# Designing a minibinder for an arginine-rich DUF448 domain

The starting design was an 84-residue minibinder modelled against a DUF448 domain-containing protein from Acidimicrobiales. Every structure here was computed, and every verdict on binding came from a predicted interface rather than a measurement.

Target sequence: MGGATDGPVRTCIGCRRRAPQHELVRIVRRVEGSLEVGRTLEGRGAWLCAGSTACLTAAARRNAFARAFRAPVSQAAIDRLELAFVPESPVRETGTPVTTGRDDEGAG

Starting binder sequence: MTKEEFVDEALEAFEEFLKEAEEEFDDDEAVVIFDIDFKNVDVDIDSTAKELEKQLKKAYKKFDAEIEVDADDEIIEIYMFWPN

The two are predicted to dock like this:
Amino acid sequence: MGGATDGPVRTCIGCRRRAPQHELVRIVRRVEGSLEVGRTLEGRGAWLCAGSTACLTAAARRNAFARAFRAPVSQAAIDRLELAFVPESPVRETGTPVTTGRDDEGAG
Amino acid sequence: MTKEEFVDEALEAFEEFLKEAEEEFDDDEAVVIFDIDFKNVDVDIDSTAKELEKQLKKAYKKFDAEIEVDADDEIIEIYMFWPN
Repeated sequence: MGGATDGPVRTCIGCRRRAPQHELVRIVRRVEGSLEVGRTLEGRGAWLCAGSTACLTAAARRNAFARAFRAPVSQAAIDRLELAFVPESPVRETGTPVTTGRDDEGAG
Repeated sequence: MTKEEFVDEALEAFEEFLKEAEEEFDDDEAVVIFDIDFKNVDVDIDSTAKELEKQLKKAYKKFDAEIEVDADDEIIEIYMFWPN
């Protein structure tokens, strides 16, 4: 029974604020340098505000993943995380990126 | 405020911050980050950050953690890493 306090509080490595972990996504670095999302994955986690591309972008810009894990993290891993981190599945159109850049304004 | 007074207050604030992190019970953070405003402090931020880092490393020497302190644009940034 977690109650209203909602369990542990973690630091978001993007905005650097603390929040209950249910508001955050847990990311773990695997030994080959890739990143995976998951609450049950082995290792220590880096945490980011759930659904916040701003926090993910800030973390990437500051190299916060590699710093947090004290180990290299590839840009490919960060890019892949961006695709999965915002669970805005391309619903059905095979992830057809909206080709204009309007919805793509966060790339960057 | 003097450099030593700032450092002492920063140590207390960081310790309180860590109590929340450590009371999470499962060591599930690779890094914690704590930022402190350095506005209106009549001492050099770079030397203060270095002294704070020294004192933090001393205070947490027996913990299995690494500490780094950066100074950037009137903010002192404390990082504490738990290597695996």

The binder met the target with its first helix, the acidic loop that followed, and the face of its sheet. In the loop, D26, D27, D28 and E29 formed salt bridges with the target's R10, R44, R26 and R18, respectively. On the sheet, acidic and aromatic side chains faced the target's R16, R62, R67 and R70. Each design below was made from the current lead, at first the starting design, and compared with it.

## 1. F17V + Y79V

The binder's F17, in the first helix, rested against the target's R18. Y79, in the third strand, hydrogen-bonded to the target's R16 and R67 and lay against the latter. Computed binding went down sharply, and the complex could not be modelled reliably. Valine lacks the flat ring that suits an arginine neighbour, but either substitution could have been responsible.

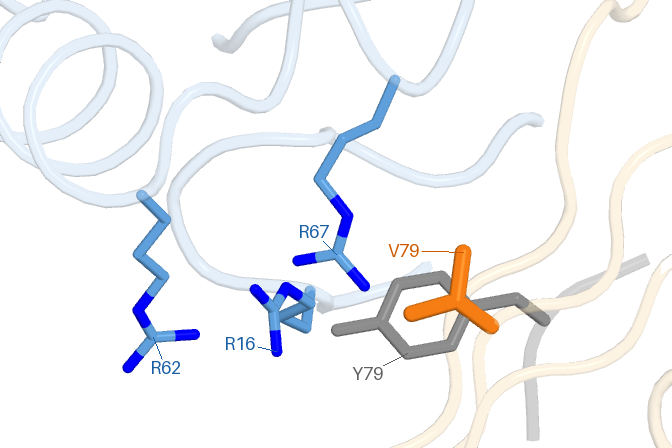
Y79V beside the target's R16, R62 and R67, with the old side chain gray, the new one orange and target residues blue. Only one of the repeated predictions is pictured each time, with dashes for its possible hydrogen bonds; the text follows the consensus of the predictions, so the two can differ.

## 2. E29T

In the acidic loop, E29 lay against the target's R10, hydrogen-bonded to the T11 backbone and formed a salt bridge with R18. The design underperformed in silico. Threonine made hydrogen bonds to the target's R10 and W47, but these apparently did not replace a negative charge among arginines.

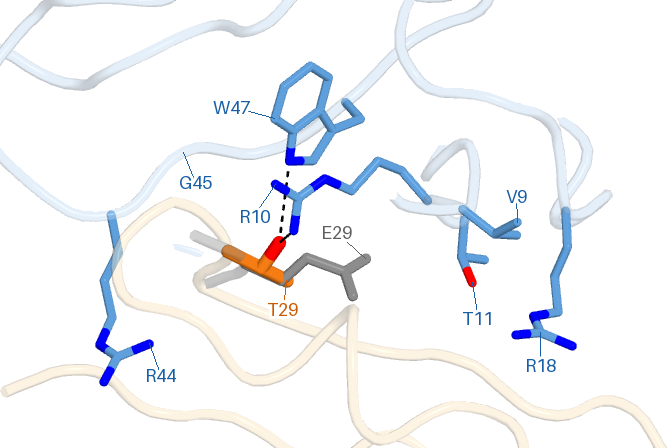
E29T with the target's R10, T11, R18, R44 and W47.

## 3. I33V

I33, in the binder's first strand, nestled against the target's T11 and R16. With valine there, computed binding went down. The same partners remained in contact, so the cause was unclear, although a side chain one carbon smaller may have filled the space less well.

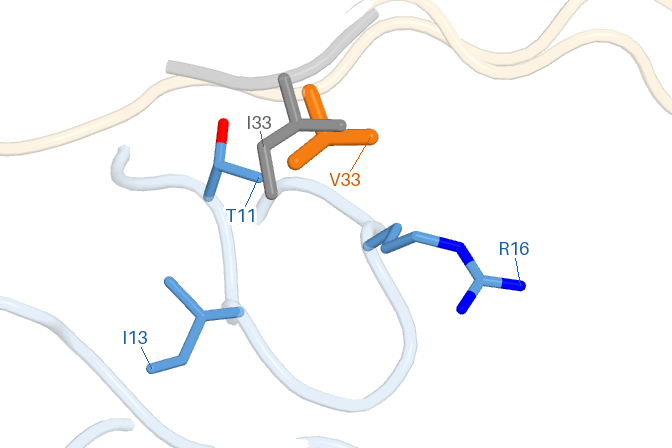
I33V near the target's T11, I13 and R16.

## 4. D35S + N84W

D35, in the first strand, formed a salt bridge with the target's R16, while the binder's terminal N84 only grazed the target's R44. The pair underperformed in silico. Serine kept no lasting contact, tryptophan stayed peripheral, and the binder's Y79 lost its hydrogen bond to R16. Weaker engagement of that arginine was a plausible cause, though neither substitution was tested alone.

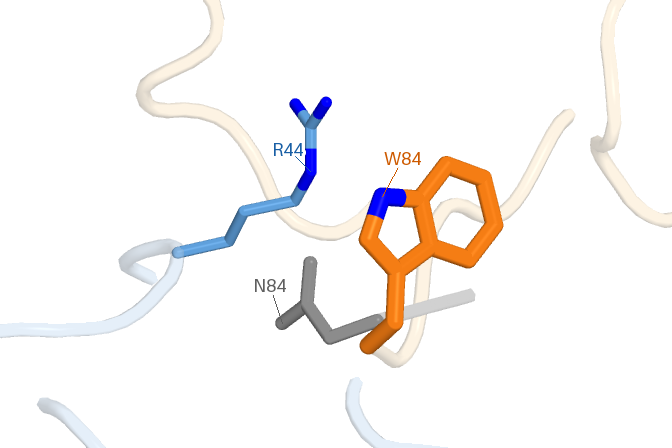
N84W and the target's R44.

## 5. A30W

The binder's loop residue A30 sat against the target's R44 and F69 and shared a backbone hydrogen bond with G45. Computed binding went down steeply, and no trustworthy arrangement of the complex emerged. With the two backbones so close, there was probably no room for an indole ring.

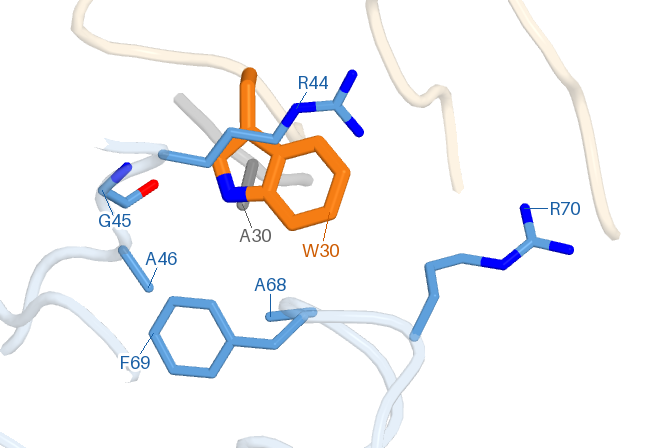
A30W among the target's R44, G45, A68 and F69.

## 6. E29G + A30L

These loop neighbours together linked the binder to the target's R10, T11, R18, R44, G45 and F69. The design underperformed the current lead in silico. The binder docked differently, with glycine making no persistent contact and leucine leaning on the target's R10. Lost charge, added bulk or both may have unseated the loop.

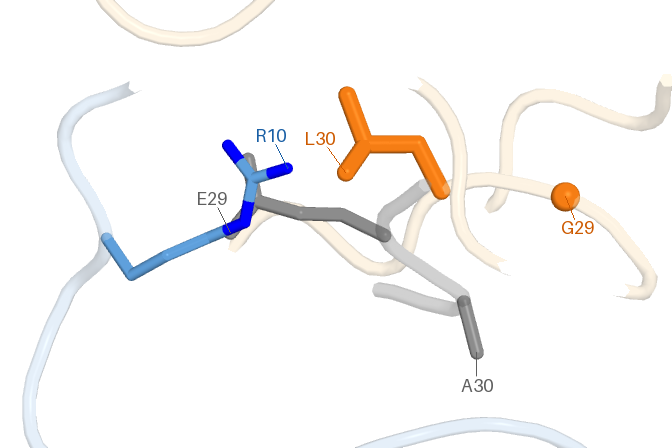
E29G + A30L near the target's R10, with the old binder superimposed on the new pose.

## 7. E68D

From the binder's second strand, E68 formed salt bridges with the target's R67 and R70. Computed binding went down. Aspartate held R67 but lost R70, which suggested that this position needed glutamate's reach as well as its charge.

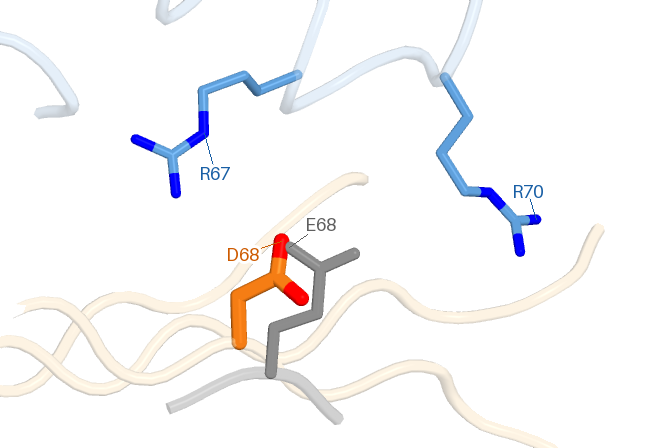
E68D with the target's R67 and R70.

## 8. E24D + D70R

The loop residue E24 touched the target's P8 and V9 and hydrogen-bonded to the V9 backbone. D70, in the second strand, paired with the target's R67. In silico, the combination underperformed. D24 kept the hydrogen bond but no longer rested on V9. The binder's new arginine put positive charge beside the target's R67, and its E68 lost the bridge to the target's R70. Repulsion probably contributed, though the shorter loop side chain may have too.

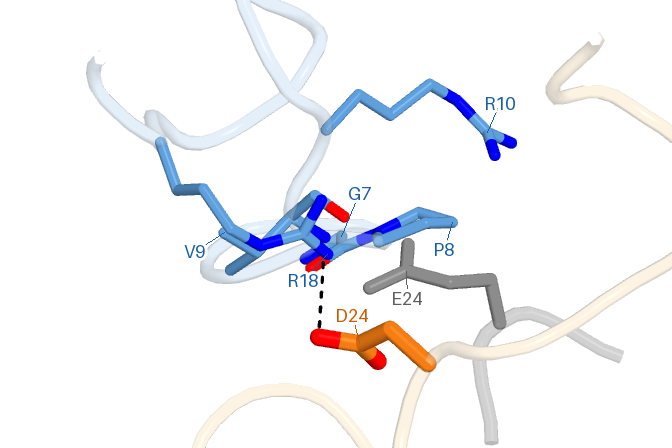
E24D beside the target's P8, V9 and R10.

## 9. Y79W + F81W

Both positions lay in the binder's third strand, where Y79 engaged the target's R16 and R67, and F81 lay against R67, A68 and R70. Computed binding went up substantially, and this design became the current lead.

W79 gave up tyrosine's hydrogen bonds but lay against both R16 and R67. W81 stayed against R67 and R70 and added hydrogen bonds to the target's backbone at R67 and A68. Indole offers a broad face for cation–π interactions and an NH donor that phenylalanine lacks, which may explain the gain, although the substitutions were not separated. Elsewhere, the binder's A21 gained a backbone hydrogen bond to the target's R10, and E29 now formed its salt bridge with that arginine.

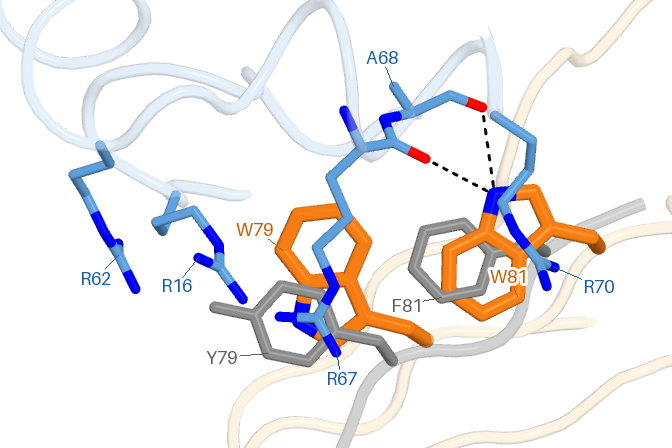
Y79W + F81W with the target's R16, R62, R67, A68 and R70.

## 10. A30F + D70W

In the current lead, A30 fitted against the target's R44, G45 and F69, and D70 bridged to the target's R67. The design underperformed in silico by a wide margin. The binder shifted, F30 retained only R44, and W70 touched R67 without a charge to pair with it. Crowding at position 30 would fit the earlier tryptophan and leucine designs, but the missing salt bridge may also have mattered.

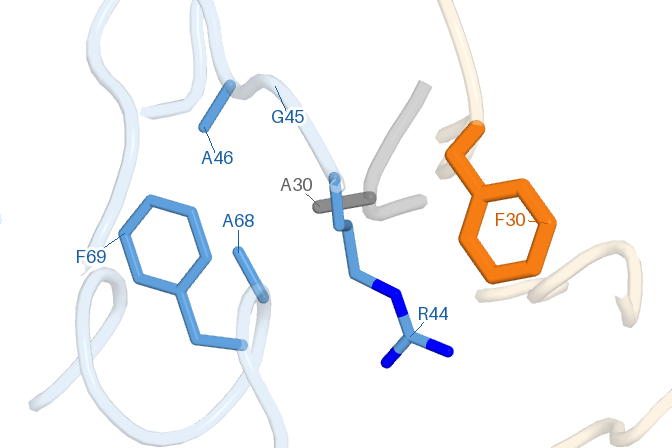
A30F among the target's R44, G45, A68 and F69.

## 11. E22D

E22, just beyond the binder's first helix, rested on the target's P8. Shortening it to aspartate sent computed binding down. D22 had no stable partner, and the binder's A30 no longer pressed against the target's G45. Since the charge was unchanged, the lost reach to proline was the likelier cause.

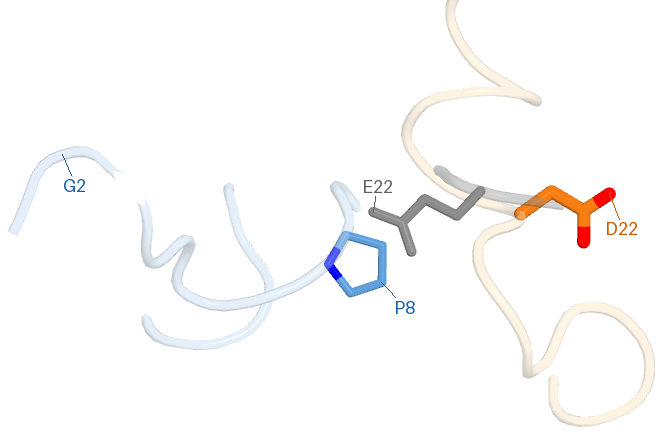
E22D near the target's G2 and P8.

## 12. D28N + E29T

In the loop, D28 and E29 formed salt bridges with the target's R26 and R10, respectively. Computed binding went down markedly. N28 still touched R26 and kept a backbone hydrogen bond to the target's G45, while T29 hydrogen-bonded to the target's W47. Both bridges were gone, and although the binder's E24 gained one to R10, neutral polar groups seemed poor replacements on so basic a surface.

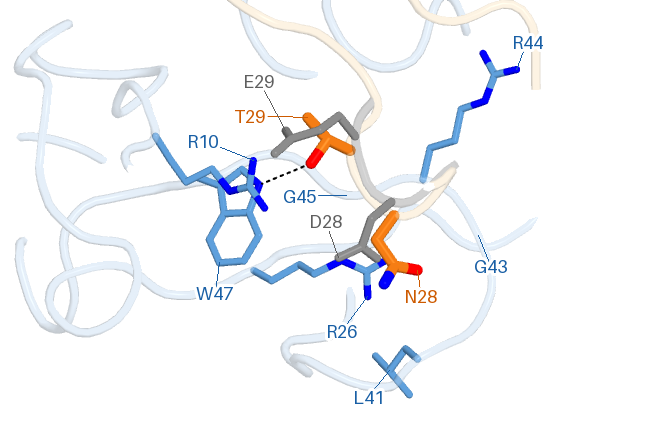
D28N + E29T with the target's R10, R26, G45 and W47.

## 13. A21L

A21, at the end of the first helix, hydrogen-bonded through its backbone to the target's R10. The leucine design underperformed in silico. L21 merely brushed the target's V9 and R10, and the hydrogen bond disappeared, perhaps because the longer side chain disturbed the local fit.

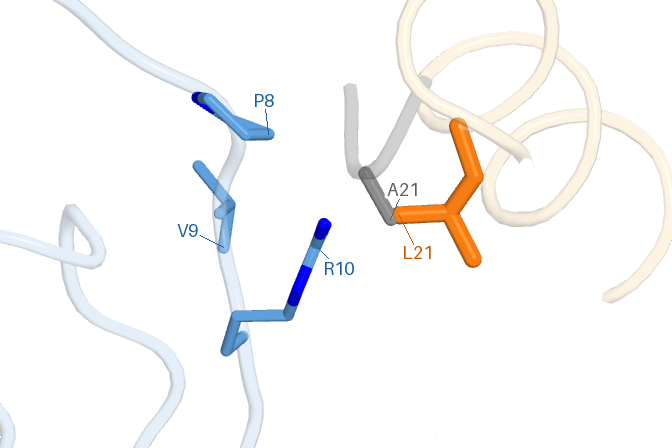
A21L beside the target's P8, V9 and R10.

## 14. A21V + E22L

The binder's A21 supplied the backbone bond to the target's R10, and E22 the contact with P8. Computed binding went down. V21 preserved the bond and also lay against R10, whereas L22 lost P8, as aspartate had. That pointed tentatively to position 22, without excluding a cost from valine.

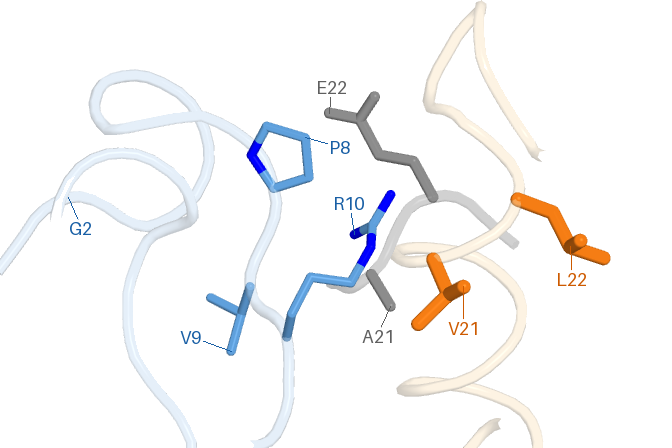
A21V + E22L near the target's P8, V9 and R10.

## 15. E20Q + W81R

E20, in the first helix, touched the target's V9 and shared a backbone hydrogen bond with it. W81 bound the target's R67, A68 and R70 from the third strand. The design heavily underperformed in silico. Q20 lost its hold, and R81 kept only a hydrogen bond to the R67 backbone and contact with R70. The binder's A21 and I33 also lost backbone bonds to the target. Both substitutions made the binder less negative, probably a disadvantage here, and their effects could not be disentangled.

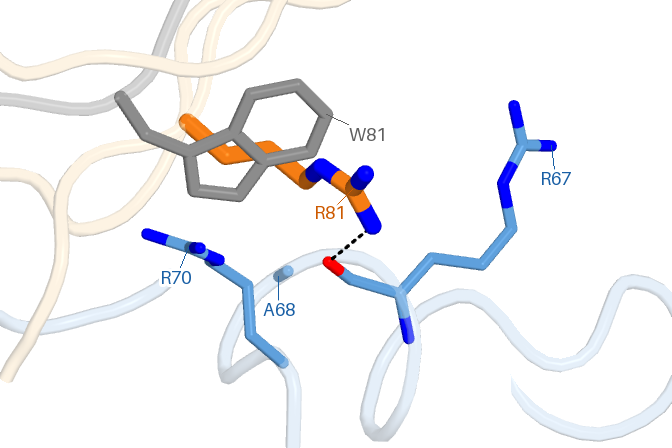
W81R with the target's R67, A68 and R70.

## 16. D27M

In the current lead, the loop residue D27 made only glancing contact with the target's R44. With methionine, computed binding went down sharply. M27 was just as marginal, and the binder's A30 lost contact with the target's G45. These small changes hardly explained the result, though aspartate may have shaped the loop or provided longer-range attraction.

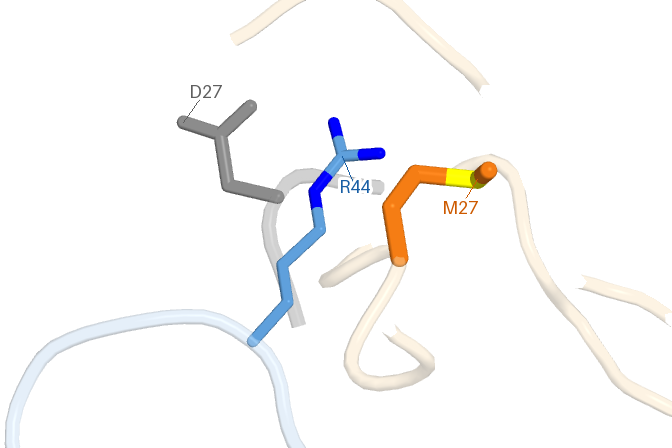
D27M near the target's R44, with the old binder superimposed on the new pose.

## 17. E29D

The binder's E29 lay against the target's R10 and formed a salt bridge with it. The aspartate design outperformed in silico and became the current lead, carrying both tryptophan substitutions forward. D29 kept the R10 interactions and added a hydrogen bond to the target's W47. The shorter side chain apparently placed its carboxylate where it could serve both partners.

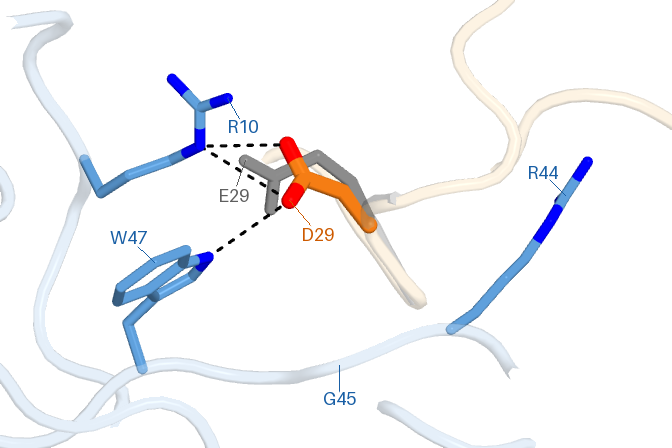
E29D with the target's R10, R44, G45 and W47.

## 18. I75F

I75, in the binder's third strand, had no regular contact with the target. Computed binding went down steeply. F75 made none either, although hydrogen bonds to the target's R44 were rearranged. The contacts offered no clear explanation, but the ring may have disturbed the binder's own packing.

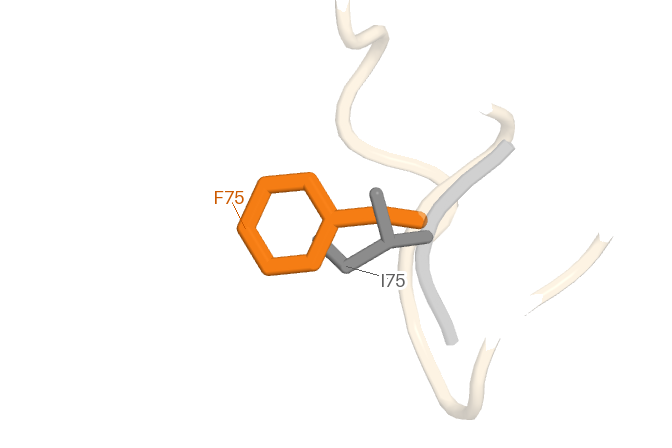
I75F, with no target residue close enough to be drawn.

## 19. D29T

The loop's D29 paired with the target's R10 and hydrogen-bonded to W47. Threonine underperformed considerably in silico. It hydrogen-bonded to both residues, but the salt bridge vanished, as did the backbone bond from the binder's D27 to the target's R44. As with E29T, hydrogen bonding seemed unable to stand in for charge.

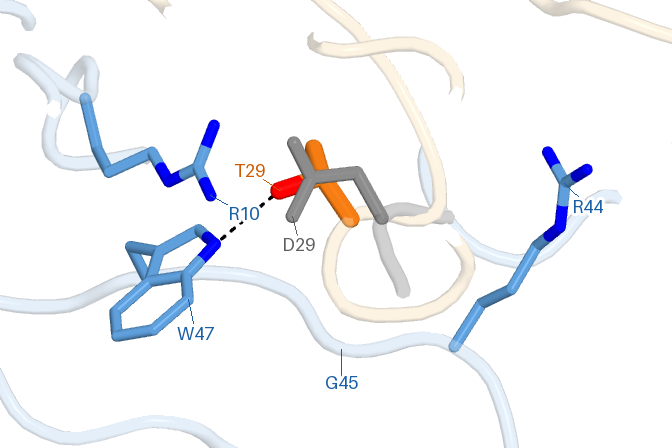
D29T with the target's R10, R44, G45 and W47.

## The final design and what the target wants

The best design overall was design 17, which differed from the start by E29D + Y79W + F81W. It far outperformed the starting design in silico, and its interface was predicted with confidence.

Final binder sequence: MTKEEFVDEALEAFEEFLKEAEEEFDDDDAVVIFDIDFKNVDVDIDSTAKELEKQLKKAYKKFDAEIEVDADDEIIEIWMWWPN

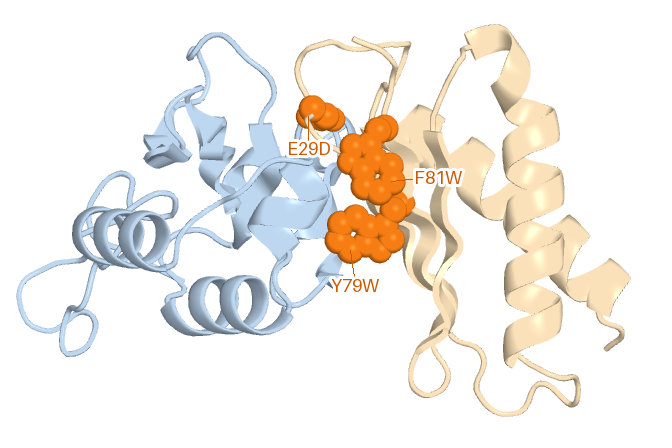
The whole final complex, with the target pale blue, the binder pale orange and side chains that differ from the start as orange spheres.

The predictions favored a binder that met the target's arginines with carboxylates and broad aromatic rings. Tryptophans at binder positions 79 and 81, favored as a pair, covered the target's R16, R67 and R70. Around them, the binder's D35, E66, E68, D70 and E77 supplied salt bridges, while I33 lay against the target's T11, I13 and R16, and F17 against R18.

In the binder's loop, the predictions favored acids at 27, 28 and 29, facing the target's R44, R26 and R10, and a small alanine at 30, where the backbone met the target's G45. Length had to suit each site: aspartate did better at 29, but glutamate at 22 and 68.

The features to avoid, on this computed evidence, were neutralized interface acids, new positive charge near the target's R67, smaller side chains at binder position 33, and extra bulk at 21, 30 or 75, the last despite its lying outside the interface.